User: The target is a lactate/malate dehydrogenase N-terminal domain-containing protein from rosids.

Target sequence: MCSQEEETKSWKKLINIAVSGAAGMISNHLLFKLAAGEVFGPDQPIALKLLGSERSFQALEGVAMELEDSLFPLLREVSIGIDPYDVFQDVEWALLIGAKP

Starting nanobody, numbered sequentially: QVQLVETGGGLVQTGGSLRLSCKASGRTSSIAVMGWFRQAPGKERDFVAKILWITGTTTYADSVKGRFTISRDNASNMVYLLMNNLKPEDTAVYYCAASNIAPVYRTGPSLFSYWGQGTQVTVSS

Backbone model:
């Protein structure tokens, strides 16, 4: 067996990531990469705050349920909302999908 | 910003029914979730039920499934808890709660930003 007992690192501090346009197909793919640690790293816990609209909220709920059902170790919380002030409050990162520049 | 007022508590016999109401007022346009918690003497505040405001998706604690029904009326900013087949162990102060950010599956009280003052439900044997 190779020596796999590298020092056990504590998880990095949780970061909150807001994502706009989160119900779309392109956003769906990005959300799963985030949860898998492919964007911020394999030792970076994240919380996702997902912004949708009243029209898209049912689809957004479905995406959030899929994320939670996938049981990613790094994904500590998924929440959804329709008000950008509430969703983007107190986040370390804001990913603006489909927003105008 | 959001005020929540519960009504409908009271004394009821085992096997009886009550309907709790909660009126939301103030800045209610961004509410994403509302729910009910309960706290018995000497116990922690326990989740009872929640409803996602826009879609109507409901979640219940296992101890109340099949007996309690949460519902909402978006036009009046009301949420209701219909409690059937009440048991003495349902005796508690019942709290209405709300948040502008909705956890999909999680149900802890820390996930809710706004709280009512509570209404007593007492179920006698």
């Amino acid at each position: 067996m190779c020596s796999q007992e590298e020092e056990t690192k504590s998880w990095k501090k949780l970061i909150n990531i807001a994502v706009s346009g989160a119900a779309g197909m392109i956003s769906n793919h990005l959300l799963f990469k985030l949860a898998a640690g492919e964007v911020f790293g394999p030792d970076q816990p994240i919380a996702l705050k997902l912004l949708g609209s009243e029209r898209s909220f049912q689809a957004l709920e479905g995406v959030a349920m899929e994320l939670e059902d996938s049981l990613f170790p790094l994904l500590r919380e998924v929440s959804i909302g329709i008000d950008p002030y509430d969703v983007f409050q107190d986040v370390e990162w804001a990913l603006l999908i489909g927003a105008k520049p | 910003q959001v005020q929540l007022v519960e009504t409908g508590g009271g004394l009821v016999q085992t096997g009886g029914s009550l309907r709790l109401s909660c009126k939301a007022s103030g800045r209610t346009s961004s509410i994403a979730v509302m729910g009910w918690f309960r706290q018995a003497p000497g116990k922690e505040r326990d989740f009872v039920a929640k409803i996602l405001w826009i879609t109507g998706t409901t979640t219940y604690a296992d101890s109340v499934k099949g007996r309690f029904t949460i519902s909402r009326d978006n036009a009046s900013n009301m949420v209701y808890l219909l409690m059937n087949n009440l048991k003495p162990e349902d005796t508690a102060v019942y709290y209405c709660a709300a948040s502008n950010i909705a956890p999909v599956y999680r149900t802890g009280p820390s996930l809710f930003s706004y709280w009512g003052q509570g209404t007593q439900v007492t179920v006698s044997s």

All structures and binding outcomes here are predictions from modeled complexes, not measurements.

The first candidate makes the replacements P103D and L111A in the binder's CDR3. P103 grazes target V78 and S79, and L111 grazes target E77. Is the pair neutral for binding?

Model: No, it's predicted to be beneficial and becomes the current lead. D103 sits near the like-charged target E77, and A111 has no lasting contact. However, binder V104 gains a backbone hydrogen bond with target V78, and binder Y105 shifts from target M65 toward V78. Removing proline may help the loop pair with this strand, though neither replacement is isolated.

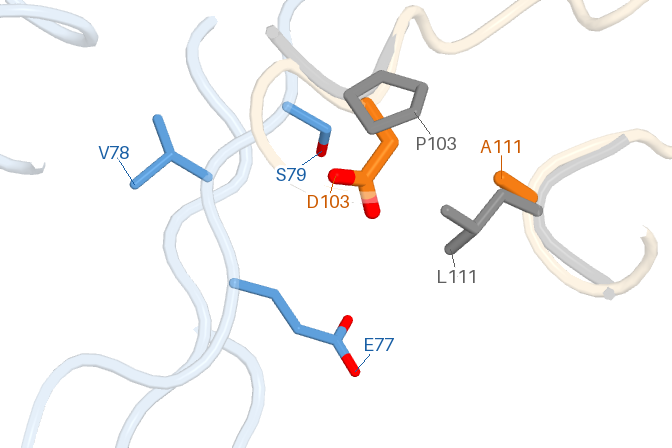
P103D and L111A beside target E77, V78 and S79, with old side chains gray, new ones orange and target residues blue. In every panel, a dashed line is a polar contact in that particular model; the description keeps to bonds found in a majority of the models.

User: Binder V104 has that backbone bond and rests against target A64 and I80. Is V104I an upgrade?

Model: Yes, it's a predicted upgrade and becomes the current lead. I104 keeps the same partners, so its extra carbon probably fills the nonpolar space between helix and strand better.

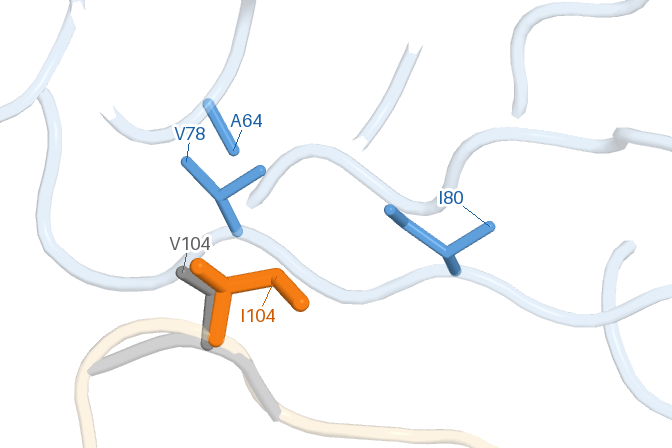
V104I with target A64, V78 and I80.

User: In CDR2, binder I54 touches target E54, F57 and I82, while CDR3's N100 hydrogen-bonds to target D86. Are I54V and N100F likely to strengthen binding?

Model: No, they're predicted to be neutral, so the lead stays. V54 loses I82, and F100 touches D86 without a hydrogen bond. New salt bridges from binder R27 to target D83 and D86 may compensate.

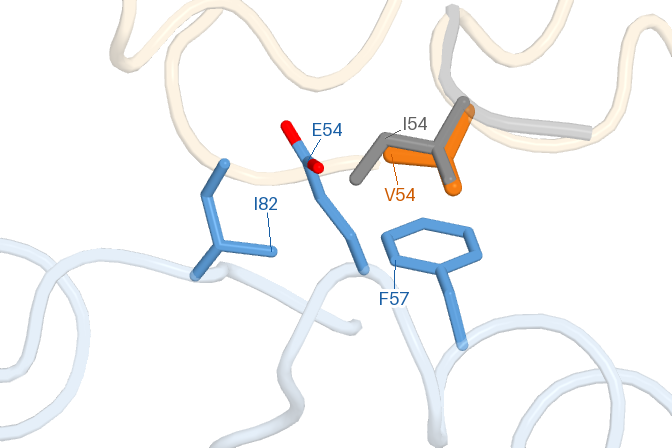
I54V with target E54, F57 and I82.

User: Binder A32, in CDR1, touches target F57. Is A32V predicted to strengthen or weaken binding?

Model: Neither; predicted binding stays about the same, and A32 remains. Valine also reaches target I82, but binder Y105 loses target L75. The extra bulk seems merely tolerated.

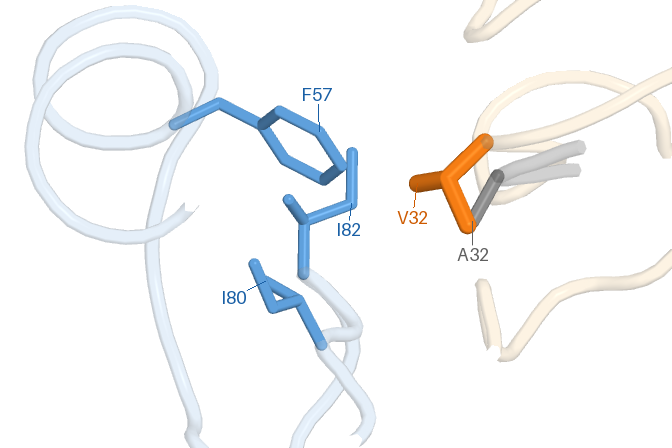
A32V with target F57, I80 and I82.

User: Binder S30 hydrogen-bonds to target D83, binder T55 bonds to target E61 and touches Q58, and I104 lies against target A64 and I80. If the lead acquires S30D, T55M and I104M, which way does binding move?

Model: Sharply downward in the prediction, so all are dropped. No reliable bound arrangement emerges. Aspartate might repel D83, and methionine cannot replace the T55 hydroxyl, but the blame cannot be divided.

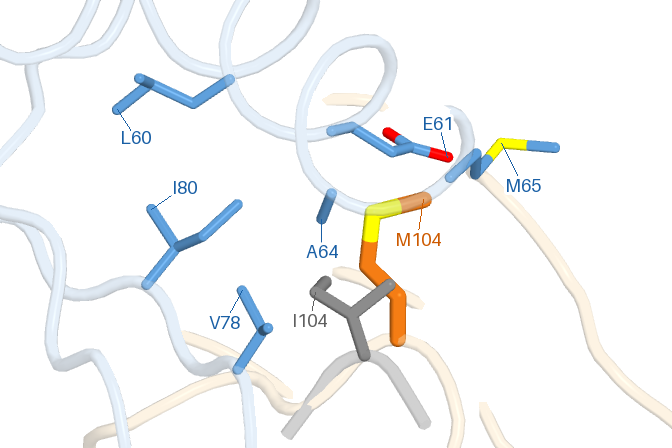
I104M laid onto the earlier design's pose, with target L60, E61, A64, M65, V78 and I80.

User: Is N100K favorable, given that binder N100 hydrogen-bonds to target D86?

Model: It's predicted to be neutral and isn't kept. K100 touches D86 with neither a hydrogen bond nor a salt bridge, suggesting that an opposite charge nearby isn't enough.

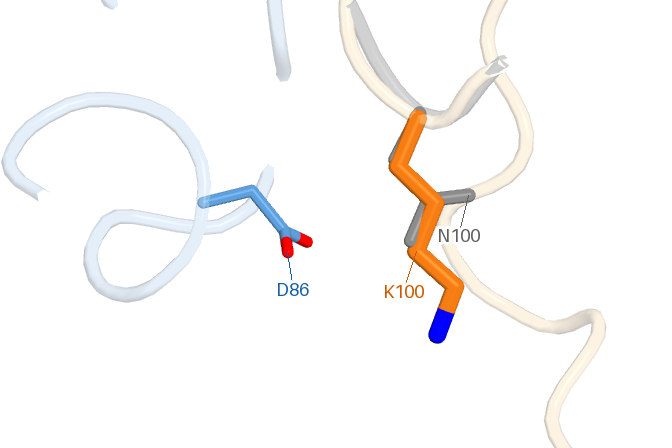
N100K with target D86.

User: Binder L52 touches target F57 and E61, and binder I101 touches target S79, D86 and V87. Binder Y105 bonds to the backbone of target A64 and E68 while lying against E68, L75, E77 and V78. Are L52Y, I101V and Y105T neutral together?

Model: No, they're predicted to be detrimental, and the lead stands. Y52 loses F57, and V101 loses V87. T105 bonds to the V78 backbone but gives up L75 and tyrosine's bonds to the helix. Reduced nonpolar contact across these sites is a plausible cause.

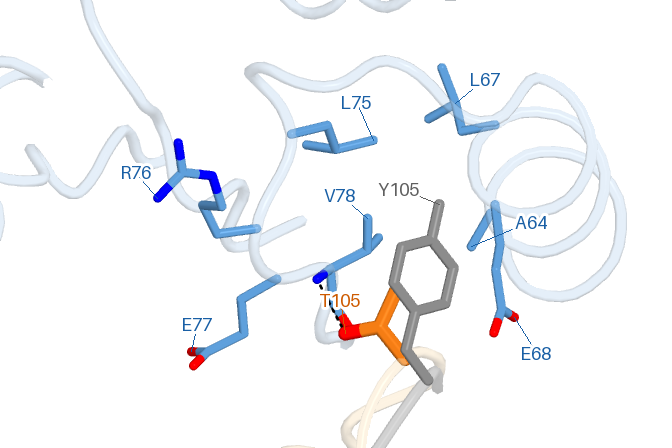
Y105T with target A64, L67, E68, L75, R76, E77 and V78.

User: Binder N100 bonds to target D86, and binder A102 pairs its backbone with target I80. Is N100H with A102V an upgrade?

Model: No, it's a predicted sideways move and isn't adopted. Both bonds persist, V102 adds contact with I80, and binder R27 forms salt bridges to target D83 and D86. Binder I104 loses target A64 and its bond to V78, perhaps canceling the gains.

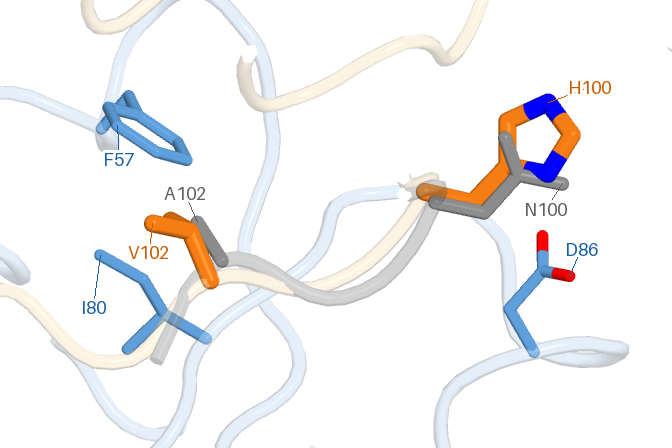
A102V and N100H with target F57, I80 and D86.

User: Binder I101 contacts target S79, D86 and V87. Is I101W likely to strengthen binding?

Model: No, it's predicted to weaken it, so I101 stays. Tryptophan additionally reaches target K49, I80 and G81, but binder I104 loses target I80 and the V78 backbone bond. The large ring probably pushes the loop off the strand.

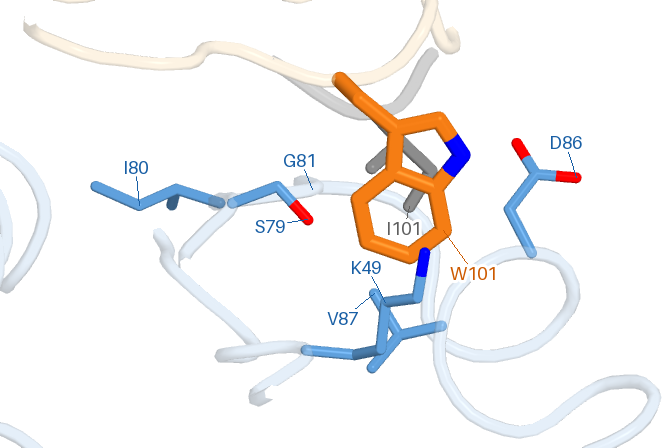
I101W with target K49, S79, I80, G81, D86 and V87.

User: Binder S30 and N100 hydrogen-bond to target D83 and D86, respectively. Do S30H and N100S strengthen or weaken binding?

Model: Neither; predicted binding is about level, and the lead is unchanged. Both bonds survive, and binder R27 gains a salt bridge to D83. These aspartates seem to accept different polar partners.

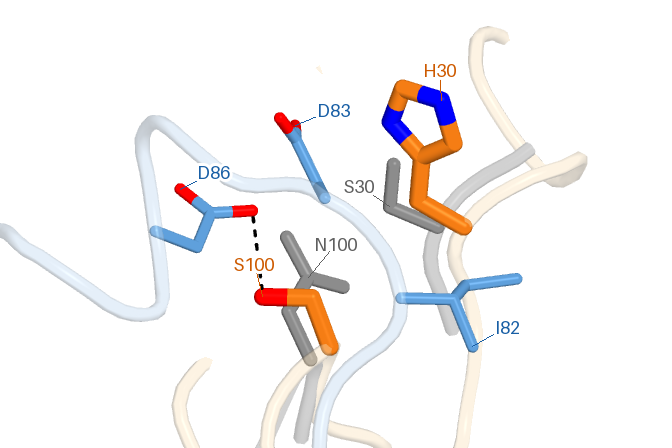
N100S and S30H with target I82, D83 and D86.

User: Binder S29 brushes target I82, S30 bonds to target D83, and L52 touches target F57 and E61. Where would S29D, S30K and L52D take binding?

Model: Far downward, the prediction says, and none is retained. The complex is too uncertain to describe. D52 would put a negative charge beside E61 and F57, a likely mismatch, though the other replacements may contribute.

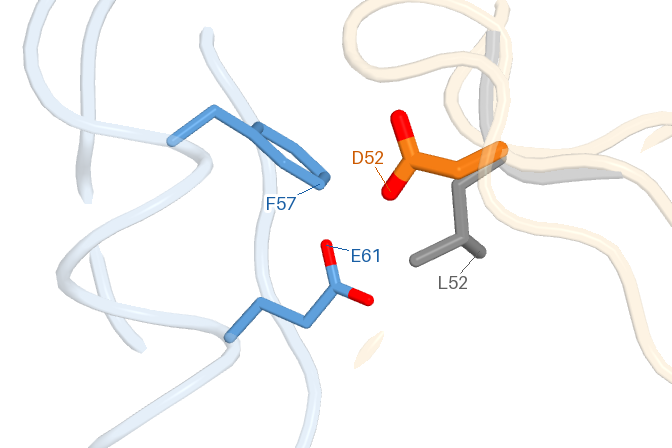
L52D laid onto the earlier design's pose, with target F57 and E61.

User: Binder I101 meets target S79, D86 and V87, and binder I104 meets target A64 and I80 while bonding to V78. Is I101Y with I104T favorable?

Model: No, it's predicted to be strongly unfavorable and is discarded. There is no dependable bound model. Tyrosine may crowd the strand as tryptophan seems to, while threonine brings a hydroxyl into a nonpolar site.

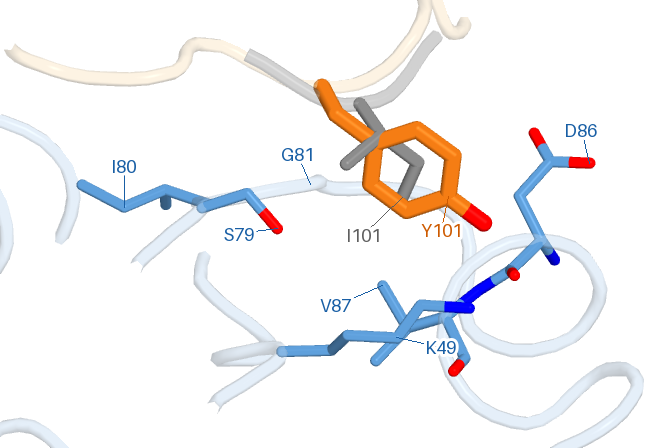
I101Y with target K49, S79, I80, G81, D86 and V87.

User: Binder A111 has no lasting target contact. Is A111Y neutral?

Model: Yes, it's predicted to be neutral, so the lead keeps alanine. Y111 touches and hydrogen-bonds to target E77, but binder I104 and Y105 lose their bonds to the backbone of target V78 and E68, respectively, possibly offsetting that.

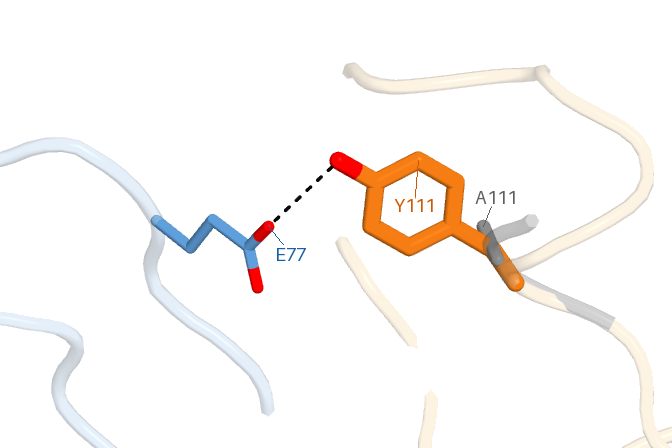
A111Y with target E77.

User: Binder L52 touches target F57 and E61, and binder I54 touches target E54, F57 and I82. Is L52D with I54M an upgrade?

Model: No, it's a large predicted downgrade, with no trustworthy placement, and the lead holds. Both candidates carrying D52 fare badly, which fits repulsion from E61, although it never appears alone.

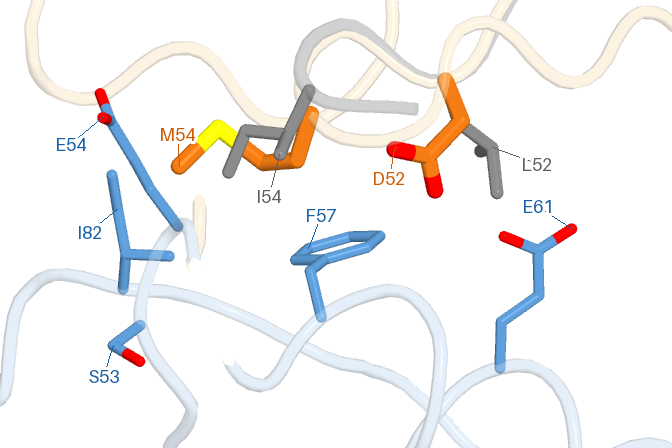
I54M and L52D laid onto the earlier design's pose, with target S53, E54, F57, E61 and I82.

User: Binder L52 lies against target F57 and E61, D103 sits near target E77, and A111 lacks a steady partner. Are L52H, D103N and A111Y likely to strengthen binding?

Model: Yes, that's the prediction, and this becomes the current lead. H52 keeps both contacts and hydrogen-bonds to E61. N103 and Y111 both bond to E77, while binder R106 trades its E77 salt bridge for a bond to the target R76 backbone. Since A111Y alone is neutral, the gain may come from the histidine bond, relief of repulsion at 103, or the combination.

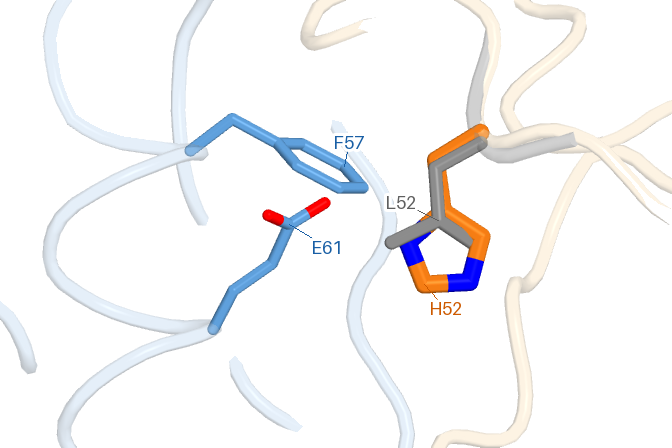
L52H with target F57 and E61.

User: Binder N100 bonds to target D86, I104 nestles against target A64, V78 and I80, and Y105 spans target A64, E68, L75, E77 and V78. Do N100K, I104G and Y105K strengthen or weaken binding?

Model: They're predicted to weaken it greatly and are left behind. No credible complex results. N100K alone is neutral in an earlier lead, so suspicion falls on stripping away the I104 side chain and the Y105 ring.

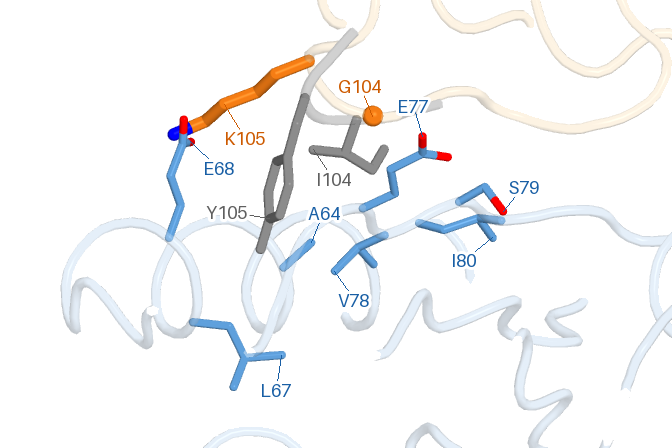
Y105K and I104G laid onto the earlier design's pose, with target A64, L67, E68, E77, V78, S79 and I80.

User: Binder S30 and N100 still bond to target D83 and D86. With S30N and N100H, which way does binding move?

Model: Steeply downward in the prediction, so the lead stays. N30 bonds to both aspartates and touches target I82, while H100 touches D86 without bonding. Binder I104 loses target V78 and I80, including its backbone bond. That may matter, but H100 is tolerated in an earlier candidate, and the contacts don't fully explain so large a drop.

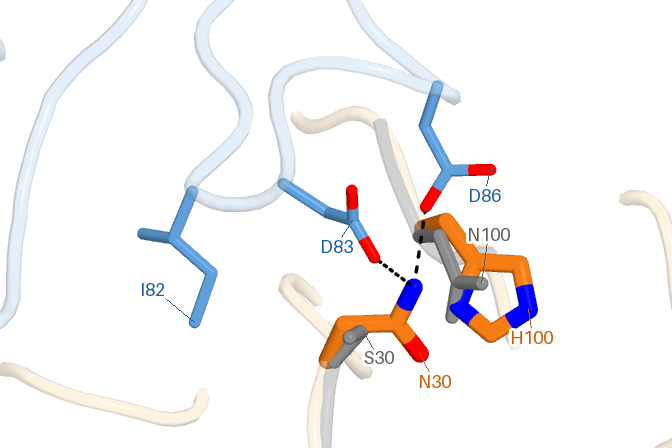
S30N and N100H with target I82, D83 and D86.

User: Binder Y105 bonds to the backbone of target A64 and E68 and lies against E68, L75, E77 and V78. Binder R106 bonds to the target R76 backbone and touches E77. Is Y105F with R106T favorable?

Model: It's predicted to be neutral and isn't carried forward. F105 loses the hydroxyl bonds but keeps the ring contacts and adds R76. Both new residues bond to E77, while binder Y111 lets go of it. The ring may matter more than its hydroxyl.

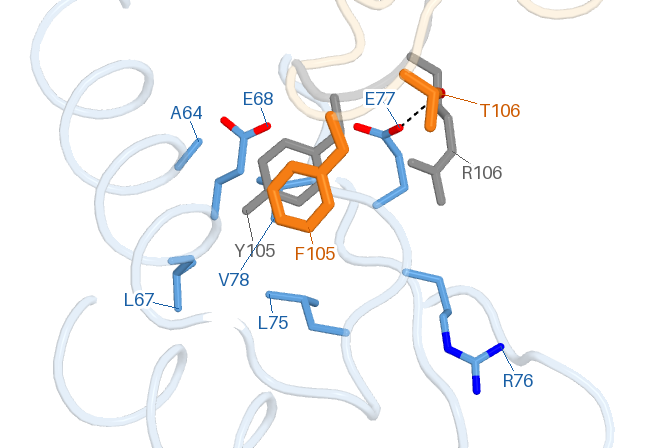
Y105F and R106T with target A64, L67, E68, L75, R76, E77 and V78.

User: Which design is best overall, and what does this target want?

Model: The best carries L52H, P103N, V104I and L111Y relative to the start. It has far better predicted binding and a confidently modeled interface.

Final sequence: QVQLVETGGGLVQTGGSLRLSCKASGRTSSIAVMGWFRQAPGKERDFVAKIHWITGTTTYADSVKGRFTISRDNASNMVYLLMNNLKPEDTAVYYCAASNIANIYRTGPSYFSYWGQGTQVTVSS

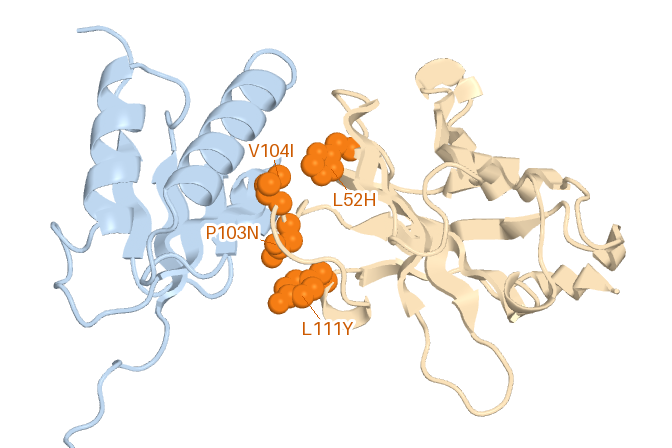
The whole final complex, with the target pale blue, the binder pale orange and side chains that differ from the start as orange spheres.

The predictions favor a CDR3 running along the target strand, with binder A102 and I104 making backbone bonds to target I80 and V78. Isoleucine suits position 104, against target A64, V78 and I80. Position 101 appears to suit a medium-sized nonpolar side chain near target V87, and 105 an aromatic ring near target E68 and L75.

Around this core, the favored design offers uncharged hydrogen-bond donors to acidic residues: binder H52, T55 and T57 to target E61, binder N103 and Y111 to target E77, and binder S30 and N100 to target D83 and D86. Binder A32 and I54 supply nonpolar contact with target F57.

The predictions argue against tryptophan at binder 101 and, less directly, against aspartate at 52 and glycine or threonine at 104. Extra contacts bring no predicted gain in candidates that lose the backbone bond to target V78.